# Editing a minibinder against an SRPBCC family protein

The target was an SRPBCC family protein from Actinomycetota.

Target sequence: MATFSSRNQSTAVVPAKREAIWAVLSDPAALAGLTPLVKKITADGDLWCWQLGGISALGVSVSPSFTERMTFTEPERIDFEPDPPFGPNQRTGAEGTYELSDAPDGATKLAIDITIRVELPLPRVARRPVEKVMASTMAKTGDRFARNLYKKLGLEAAWVPADASD

Starting binder: DDDDFDSPEDREFFERFKARVERLREARKRGEDEEAAAFFQLFLLYLGSLPPSRKLAEKLAAELVEVLFEFAQ

This is the structural model for those sequences.
């Protein structure tokens, strides 16, 4: 068994008030709708169970899930971490933050910092290709999340991915 | 030993995994390789959340390592 991880950080200035963004991020159904690969989030107080889409093409009838403890400091910060803790009882987990701060003209600076960890029965020589796949997918997920957030908030400004030109 | 699976269902799962990888290889030859990353990420999360039986896990690990190195090129 080896642990593989990937961290992704992103920041955007969203032309909406913190309260509007907070309402979306703090609602399990709305948050699930922004997040690719996630089928559903069910909340039991501060314990949010994230259900992933299944790999039904391979004959799996059960959707994988993992549980996160959410800590809400309204309207400026959401912290999350695995609960049960990452380890033998939860071999997939995410930890990180959503941070909302004021920006000029009534806008909000939204900073997202996520680390995903997975424990797999793979040798350590697989680290590079595994973590490359994780990082690539996290980047795509972050881009789709941002687009979905703008659409949910009714924002017309086309979300433009980070300009990769030089 | 090539390869008792613990059940016919496990053998079928492994064969479906290999078939999906072949389809991803064919797509890659056409320059269509973005689906591979999403598939492998979801598959990795599946393995981390609901690990298969020991024999199936060993078979998947061996195949997956080779495939991930191939697709990381």
């Amino acid at each position: 068994m080896a642990t593989f991880s990937s961290r992704n950080q992103s920041t955007a200035v969203v032309p909406a008030k913190r309260e509007a963004i907070w309402a979306v991020l703090s609602d399990p159904a709305a948050l699930a709708g922004l997040t690719p690969l996630v089928k559903k989030i069910t909340a039991d107080g501060d314990l949010w169970c994230w259900q992933l889409g299944g790999i039904s093409a391979l004959g799996v009838s059960v959707s994988p899930s993992f549980t996160e403890r959410m800590t809400f400091t309204e309207p400026e910060r959401i912290d999350f971490e695995p609960d049960p803790p990452f380890g033998p009882n939860q071999r997939t987990g995410a930890e990180g933050t959503y941070e909302l701060s004021d920006a000029p003209d009534g806008a909000t600076k939204l900073a997202i910092d996520i680390t995903i960890r997975v424990e797999l029965p793979l040798p350590r020589v697989a680290r590079r290709p595994v973590e490359k796949v994780m990082a690539s997918t996290m980047a795509k997920t972050g881009d789709r999340f941002a687009r979905n957030l703008y659409k949910k908030l009714g924002l017309e400004a086309a979300w433009v991915p980070a300009d990769a030109s030089d | 030993d090539d390869d008792d699976f613990d059940s016919p269902e496990d053998r079928e799962f492994f064969e479906r995994f290999k078939a999906r990888v072949e389809r991803l290889r064919e797509a890659r030859k056409r320059g269509e390789d973005e689906e591979a990353a999403a598939f492998f990420q979801l598959f990795l999360l599946y393995l981390g959340s609901l690990p298969p039986s020991r024999k199936l896990a060993e078979k998947l690990a061996a195949e997956l390592v080779e495939v991930l190195f191939e697709f990381a090129q």

Every structure and outcome here came from computational prediction rather than laboratory measurement.

## 1. L44P and L50E

The binder's L44, in helix 2, rested against target L120, and its loop residue L50 against target P64. Editing both gave a far poorer predicted binder, so the start remained the parent sequence. The mutant could not be reliably placed on the target. Proline may have disrupted the helix, or glutamate may have suited a nonpolar contact badly.

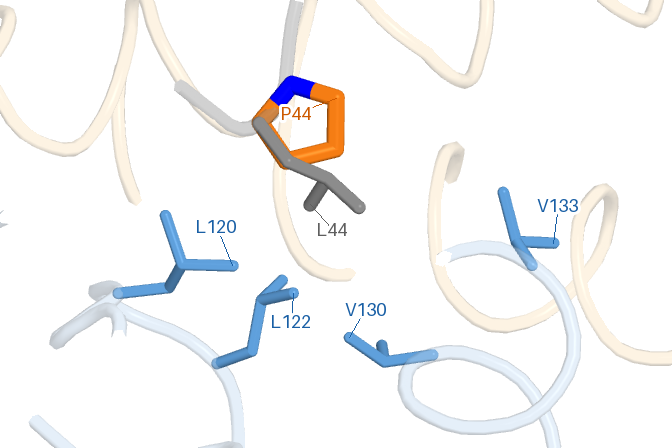
L44P, with the old side chain in gray, the new one in orange, and target L120, L122, V130 and V133 in blue. Each close-up shows one of several predicted models, with close polar atoms joined by dashes; the text counts only contacts that most of the models share.

## 2. G48A and A72S

G48 in helix 2 only grazed the target around R91, T92 and V118. A72 in helix 3 touched target P129 and made a backbone hydrogen bond to K132. The modelled interaction got much stronger, and both edits entered the parent sequence.

Neither position changed partners, but binder R16, Y46 and L47 gained interactions with target L58, V62 and P121, respectively. Alanine may have steadied the helix, though its contribution was not isolated.

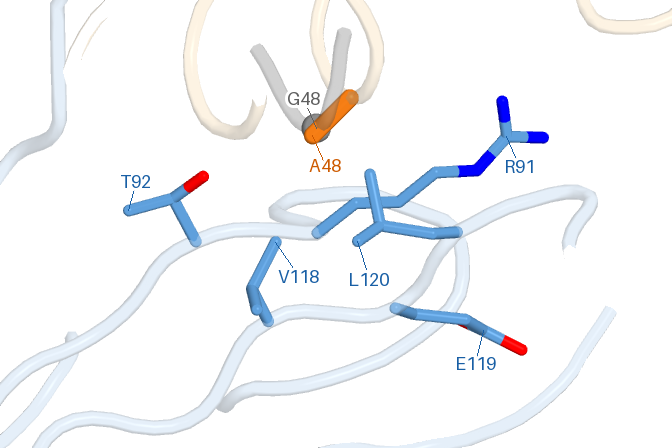
G48A beside target R91, T92, V118, E119 and L120.

## 3. F13L and A48V

F13 in helix 1 lay against target L58 and V60, while binder A48 brushed the patch around target V118. The predicted loss was large, and neither edit was kept. Leucine retained only V60. Valine pressed on V118, and binder Q41 and L44 lost target M134 and L120, respectively. Valine branches close to the backbone, which might have unsettled helix 2.

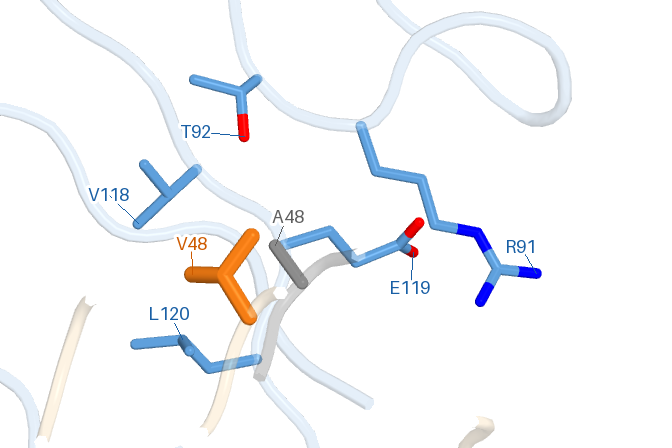
A48V with target R91, T92, V118, E119 and L120.

## 4. F13L and L44I

Binder F13, on target L58 and V60, was now edited alongside L44, which touched target L120 and V130. Predicted binding hardly changed, and the parent sequence stayed. I44 reached target V118, L120 and V133, while binder F17 picked up L58. F13L looked tolerable here, casting suspicion on A48V in the previous mutant.

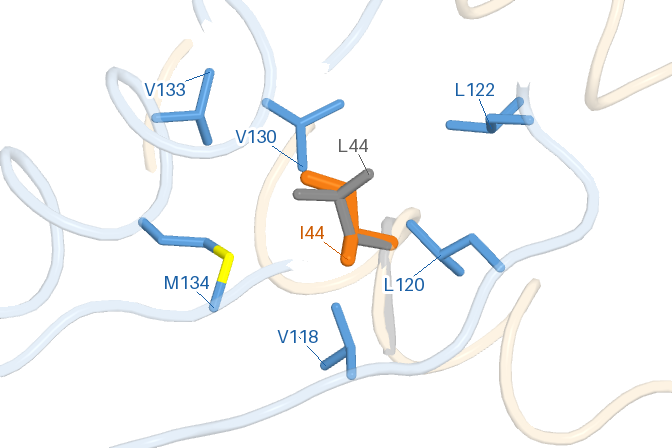
L44I among target V118, L120, L122, V130, V133 and M134.

## 5. F43A

F43 in helix 2 leaned on target L58. Trimming it to alanine made a better predicted binder, which became the parent sequence. A43 scarcely reached target I55, but binder F17 now met L58. The ring was apparently dispensable, and removing it may have let neighboring side chains settle around that leucine.

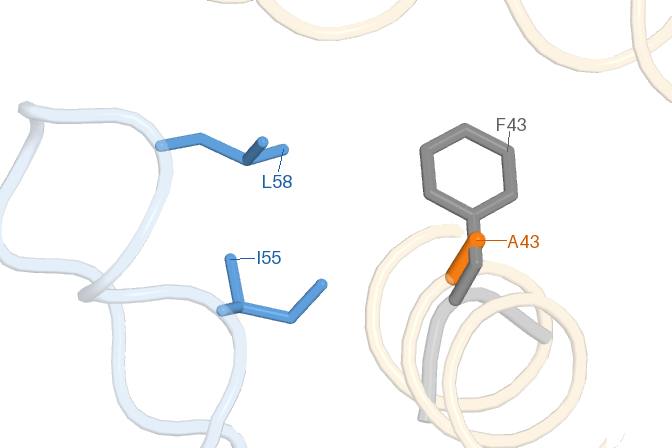
F43A next to target I55 and L58.

## 6. L47F

L47 in helix 2 nestled against target L120, P121 and L122. With phenylalanine, the modelled interaction got weaker, and the edit was dropped. The ring kept all three partners, but binder Q41 lost target M134. Both side chains are hydrophobic, so the difference probably lay in shape.

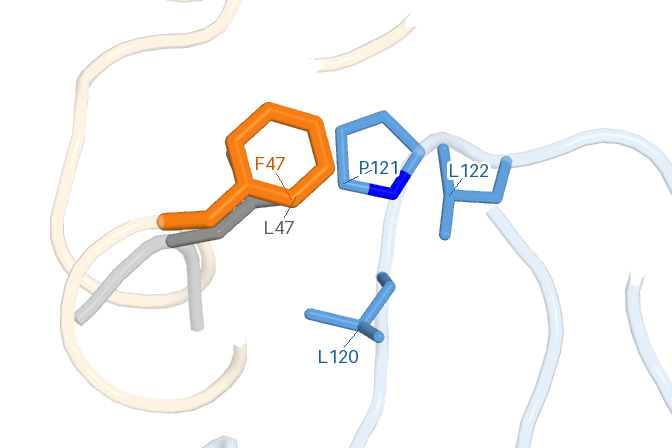
L47F against target L120, P121 and L122.

## 7. L42E and F69L

L42 in helix 2 touched target L37, G53 and G54, and F69 in helix 3 covered target V125, A126 and P129. The mutant was predicted to bind about as well as the parent sequence and was not adopted.

E42 lay along target I55 to L58, hydrogen bonding to S56 and the backbone of A57, while binder L69 kept only V125. The new polar bonds may have offset lost hydrophobic packing.

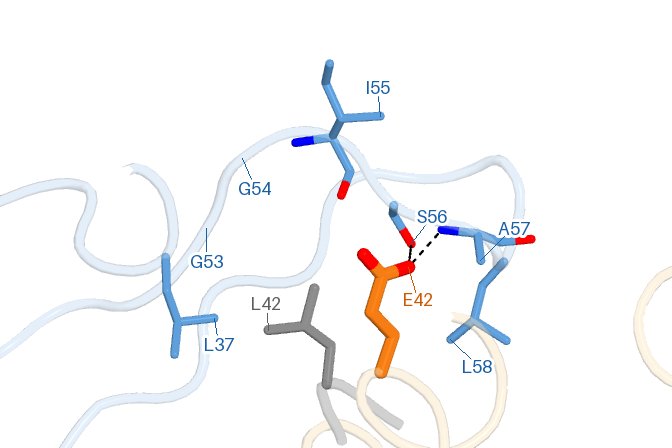
L42E near target L37 and the stretch from G53 to L58.

## 8. A43Y and L68F

Binder A43 made only glancing contact with target I55, and L68 in helix 3 sat on target V130. A predicted loss followed, so both edits were discarded. F68 spread across target P129, V130 and V133. Y43 reached target L58, which binder R16 and F17 lost, suggesting again that a ring at position 43 competed with helix 1.

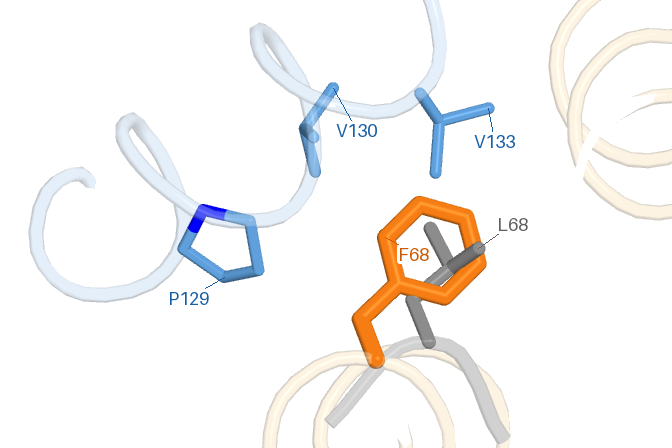
L68F with target P129, V130 and V133.

## 9. L68I

Binder L68, the partner of target V130, was next edited alone. Predicted binding stayed about level, and leucine was retained. Isoleucine added target P129 and V133, while binder S72 lost P129. A wider spread of contacts brought no evident advantage here.

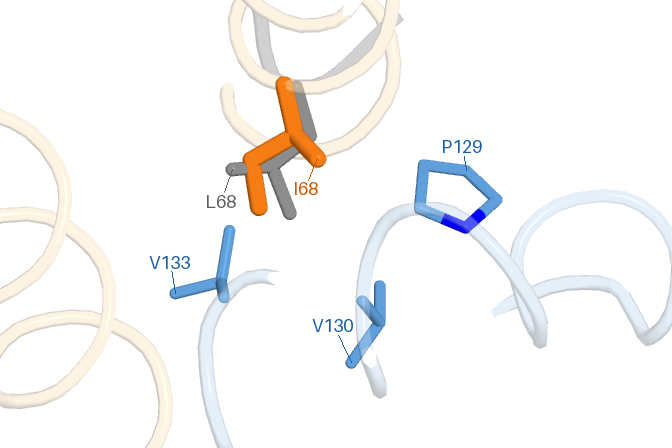
L68I with target P129, V130 and V133.

## 10. A37P and L45M

In helix 2, A37 made a backbone hydrogen bond to target T137, and L45 contacted target L52 and T92. This mutant was predicted to bind more tightly, and both edits were carried forward.

P37 preserved the bond and added target S136, while binder M45 kept leucine's partners. Binder A38, L42 and A48 gained target L37, L52 and R91, respectively. Proline often suits the beginning of a helix, and flexible methionine can adapt to a hydrophobic surface, so either could have seated helix 2 better.

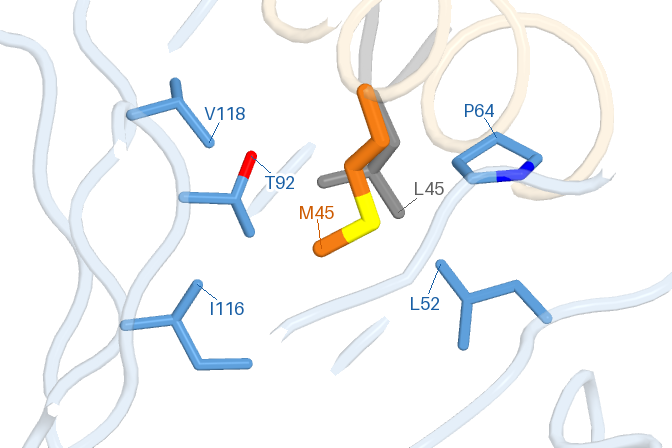
L45M among target L52, P64, T92, I116 and V118.

## 11. L42F and Y46R

Binder L42 touched target L37 and L52 through I55. One turn along, Y46 lay on target I55, V60 and P64. The modelled interaction was essentially unchanged, and the parent sequence stood. F42 met target L52, I55, L58 and P64, and binder R46 met target V62 and P64. The new ring may have replaced some of the tyrosine's packing.

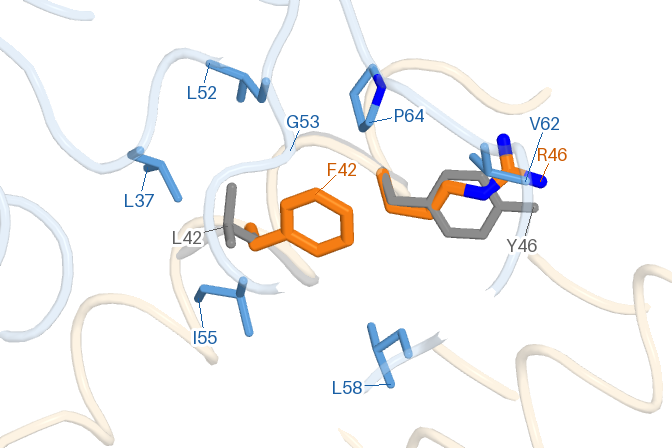
L42F and Y46R with target residues including L52, I55, L58, V62 and P64.

## 12. L42Y and A48I

Binder L42 sat against target L37 and L52 through I55, and binder A48 against target R91. The pair of edits produced a poorer predicted binder and was set aside.

The binder shifted on the target. Its Y42 hydrogen bonded to the target backbone at A57 and V60, and its I48 met target P64, V118 and L120, but the backbone bonds to target T137 and K140 disappeared. Isoleucine branches like valine and may have been similarly awkward at position 48.

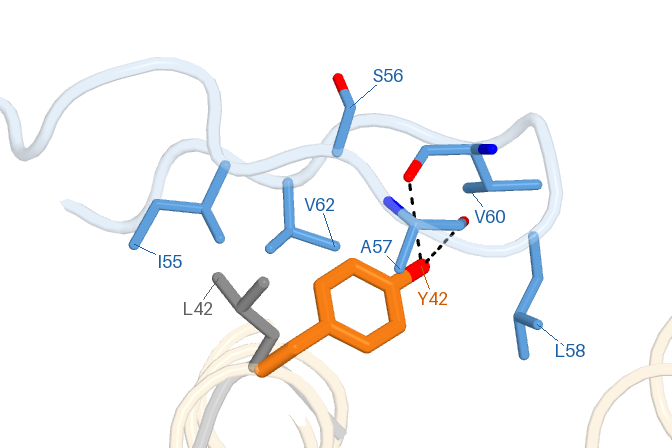
L42Y, with the old binder laid onto the new pose, near target I55 to L58, V60 and V62.

## 13. M45Y and A48Y

In helix 2, M45 contacted target L52 and T92, and A48 touched target R91. Two tyrosines brought no clear predicted gain or loss, and neither was kept. Y45 met target L52 and I55, while Y48 spanned target P64, R91, T92 and V118. Bulk alone therefore seemed an unlikely explanation for the losses involving position 48.

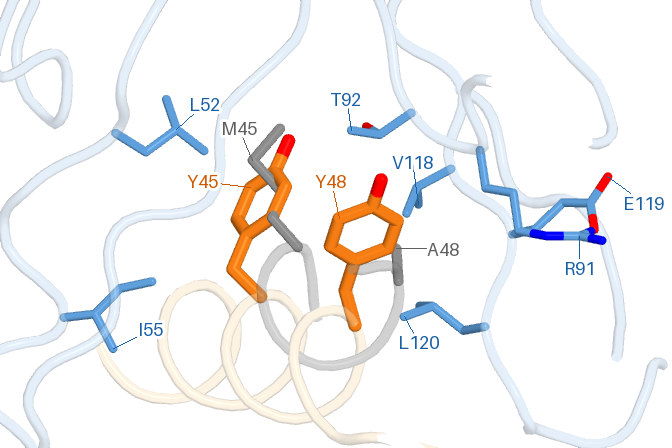
A48Y and M45Y with target residues including L52, I55, R91, T92 and V118.

## 14. L47H

Binder L47 rested on target L120, P121 and L122. The histidine mutant was predicted to bind more weakly, so leucine stayed. H47 lost L122, and its polar ring probably matched this greasy patch poorly. Together with L47F, that suggested a preference for an aliphatic side chain.

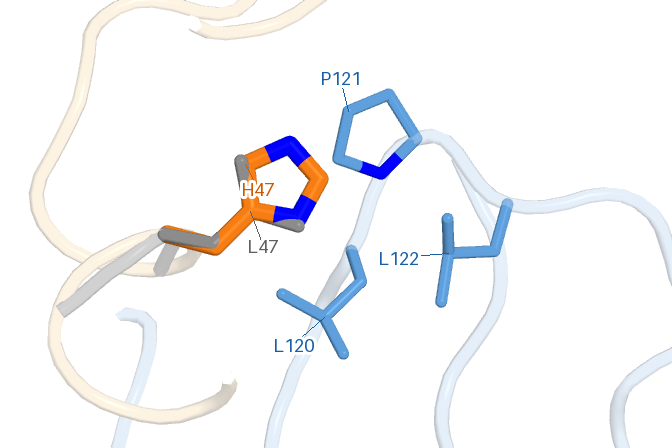
L47H against target L120, P121 and L122.

## 15. Q41R

Q41 in helix 2 lay against target M134 and T137. Arginine weakened the modelled interaction and was not retained. It kept only T137, while binder E34 lost its backbone bond to target K140 and binder P37 lost target S136. The longer, charged side chain may have displaced this end of the helix.

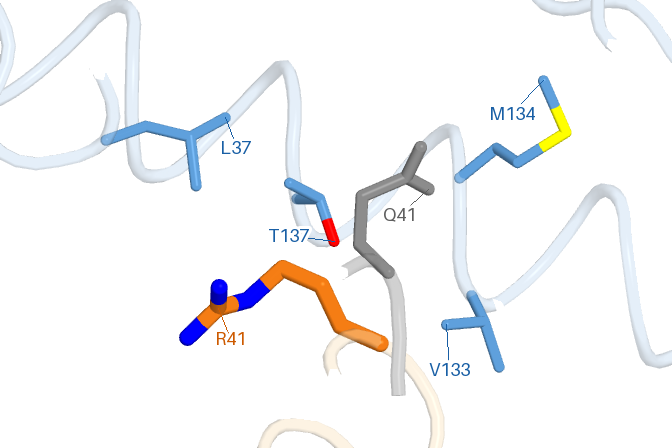
Q41R near target L37, V133, M134 and T137.

## 16. A61L and F69K

In helix 3, A61 skimmed target P121 and L122, and F69 covered target V125, A126 and P129. The result was a large predicted loss, leaving the parent sequence intact. Binder L61 took over P121 and L122 from binder L47, and K69 hardly reached even target P129. Crowding out L47, losing the aromatic cover, or both could have been responsible.

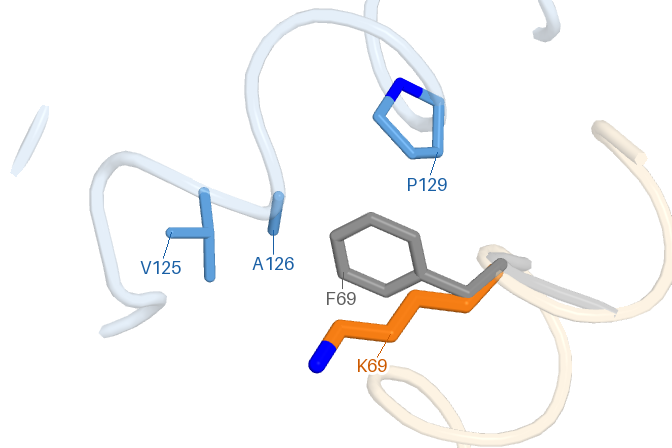
F69K beside target V125, A126 and P129.

## What this target wants from a binder

The best design was mutant 10, carrying A37P, F43A, L45M, G48A and A72S. It was a far better predicted binder than the start, with a confidently modelled interface.

Final binder: DDDDFDSPEDREFFERFKARVERLREARKRGEDEEAPAFFQLALMYLASLPPSRKLAEKLAAELVEVLFEFSQ

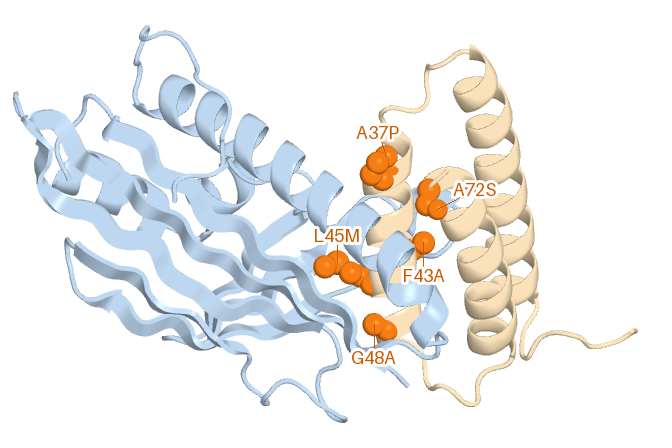
The final complex, with the target in pale blue, the binder in pale orange and side chains that differ from the start as orange spheres.

The predictions favored a largely hydrophobic interface centered on helix 2. Binder L42, M45 and Y46 covered the area around target L52, I55 and P64, while binder L44 and L47 met target L120 to L122. Binder P37 and Q41 sat by target T137. On either flank, binder F13 and F17 met target L58, and binder L68 and F69 lay along target V125 to V130.

Single edits gave the clearest predicted preferences: a small alanine at binder position 43, aliphatic leucine at 47, and glutamine over arginine at 41. Position 68 accepted isoleucine, and 42 tolerated varied chemistry in paired edits. Binder P37, M45, A48 and S72 were favored only as members of pairs.

The predictions argued against rings at 43 and 47. More tentatively, because these edits had partners, they disfavored a mid-helix proline at 44, glutamate at 50, valine or isoleucine at 48, added bulk at 61 and lysine at 69.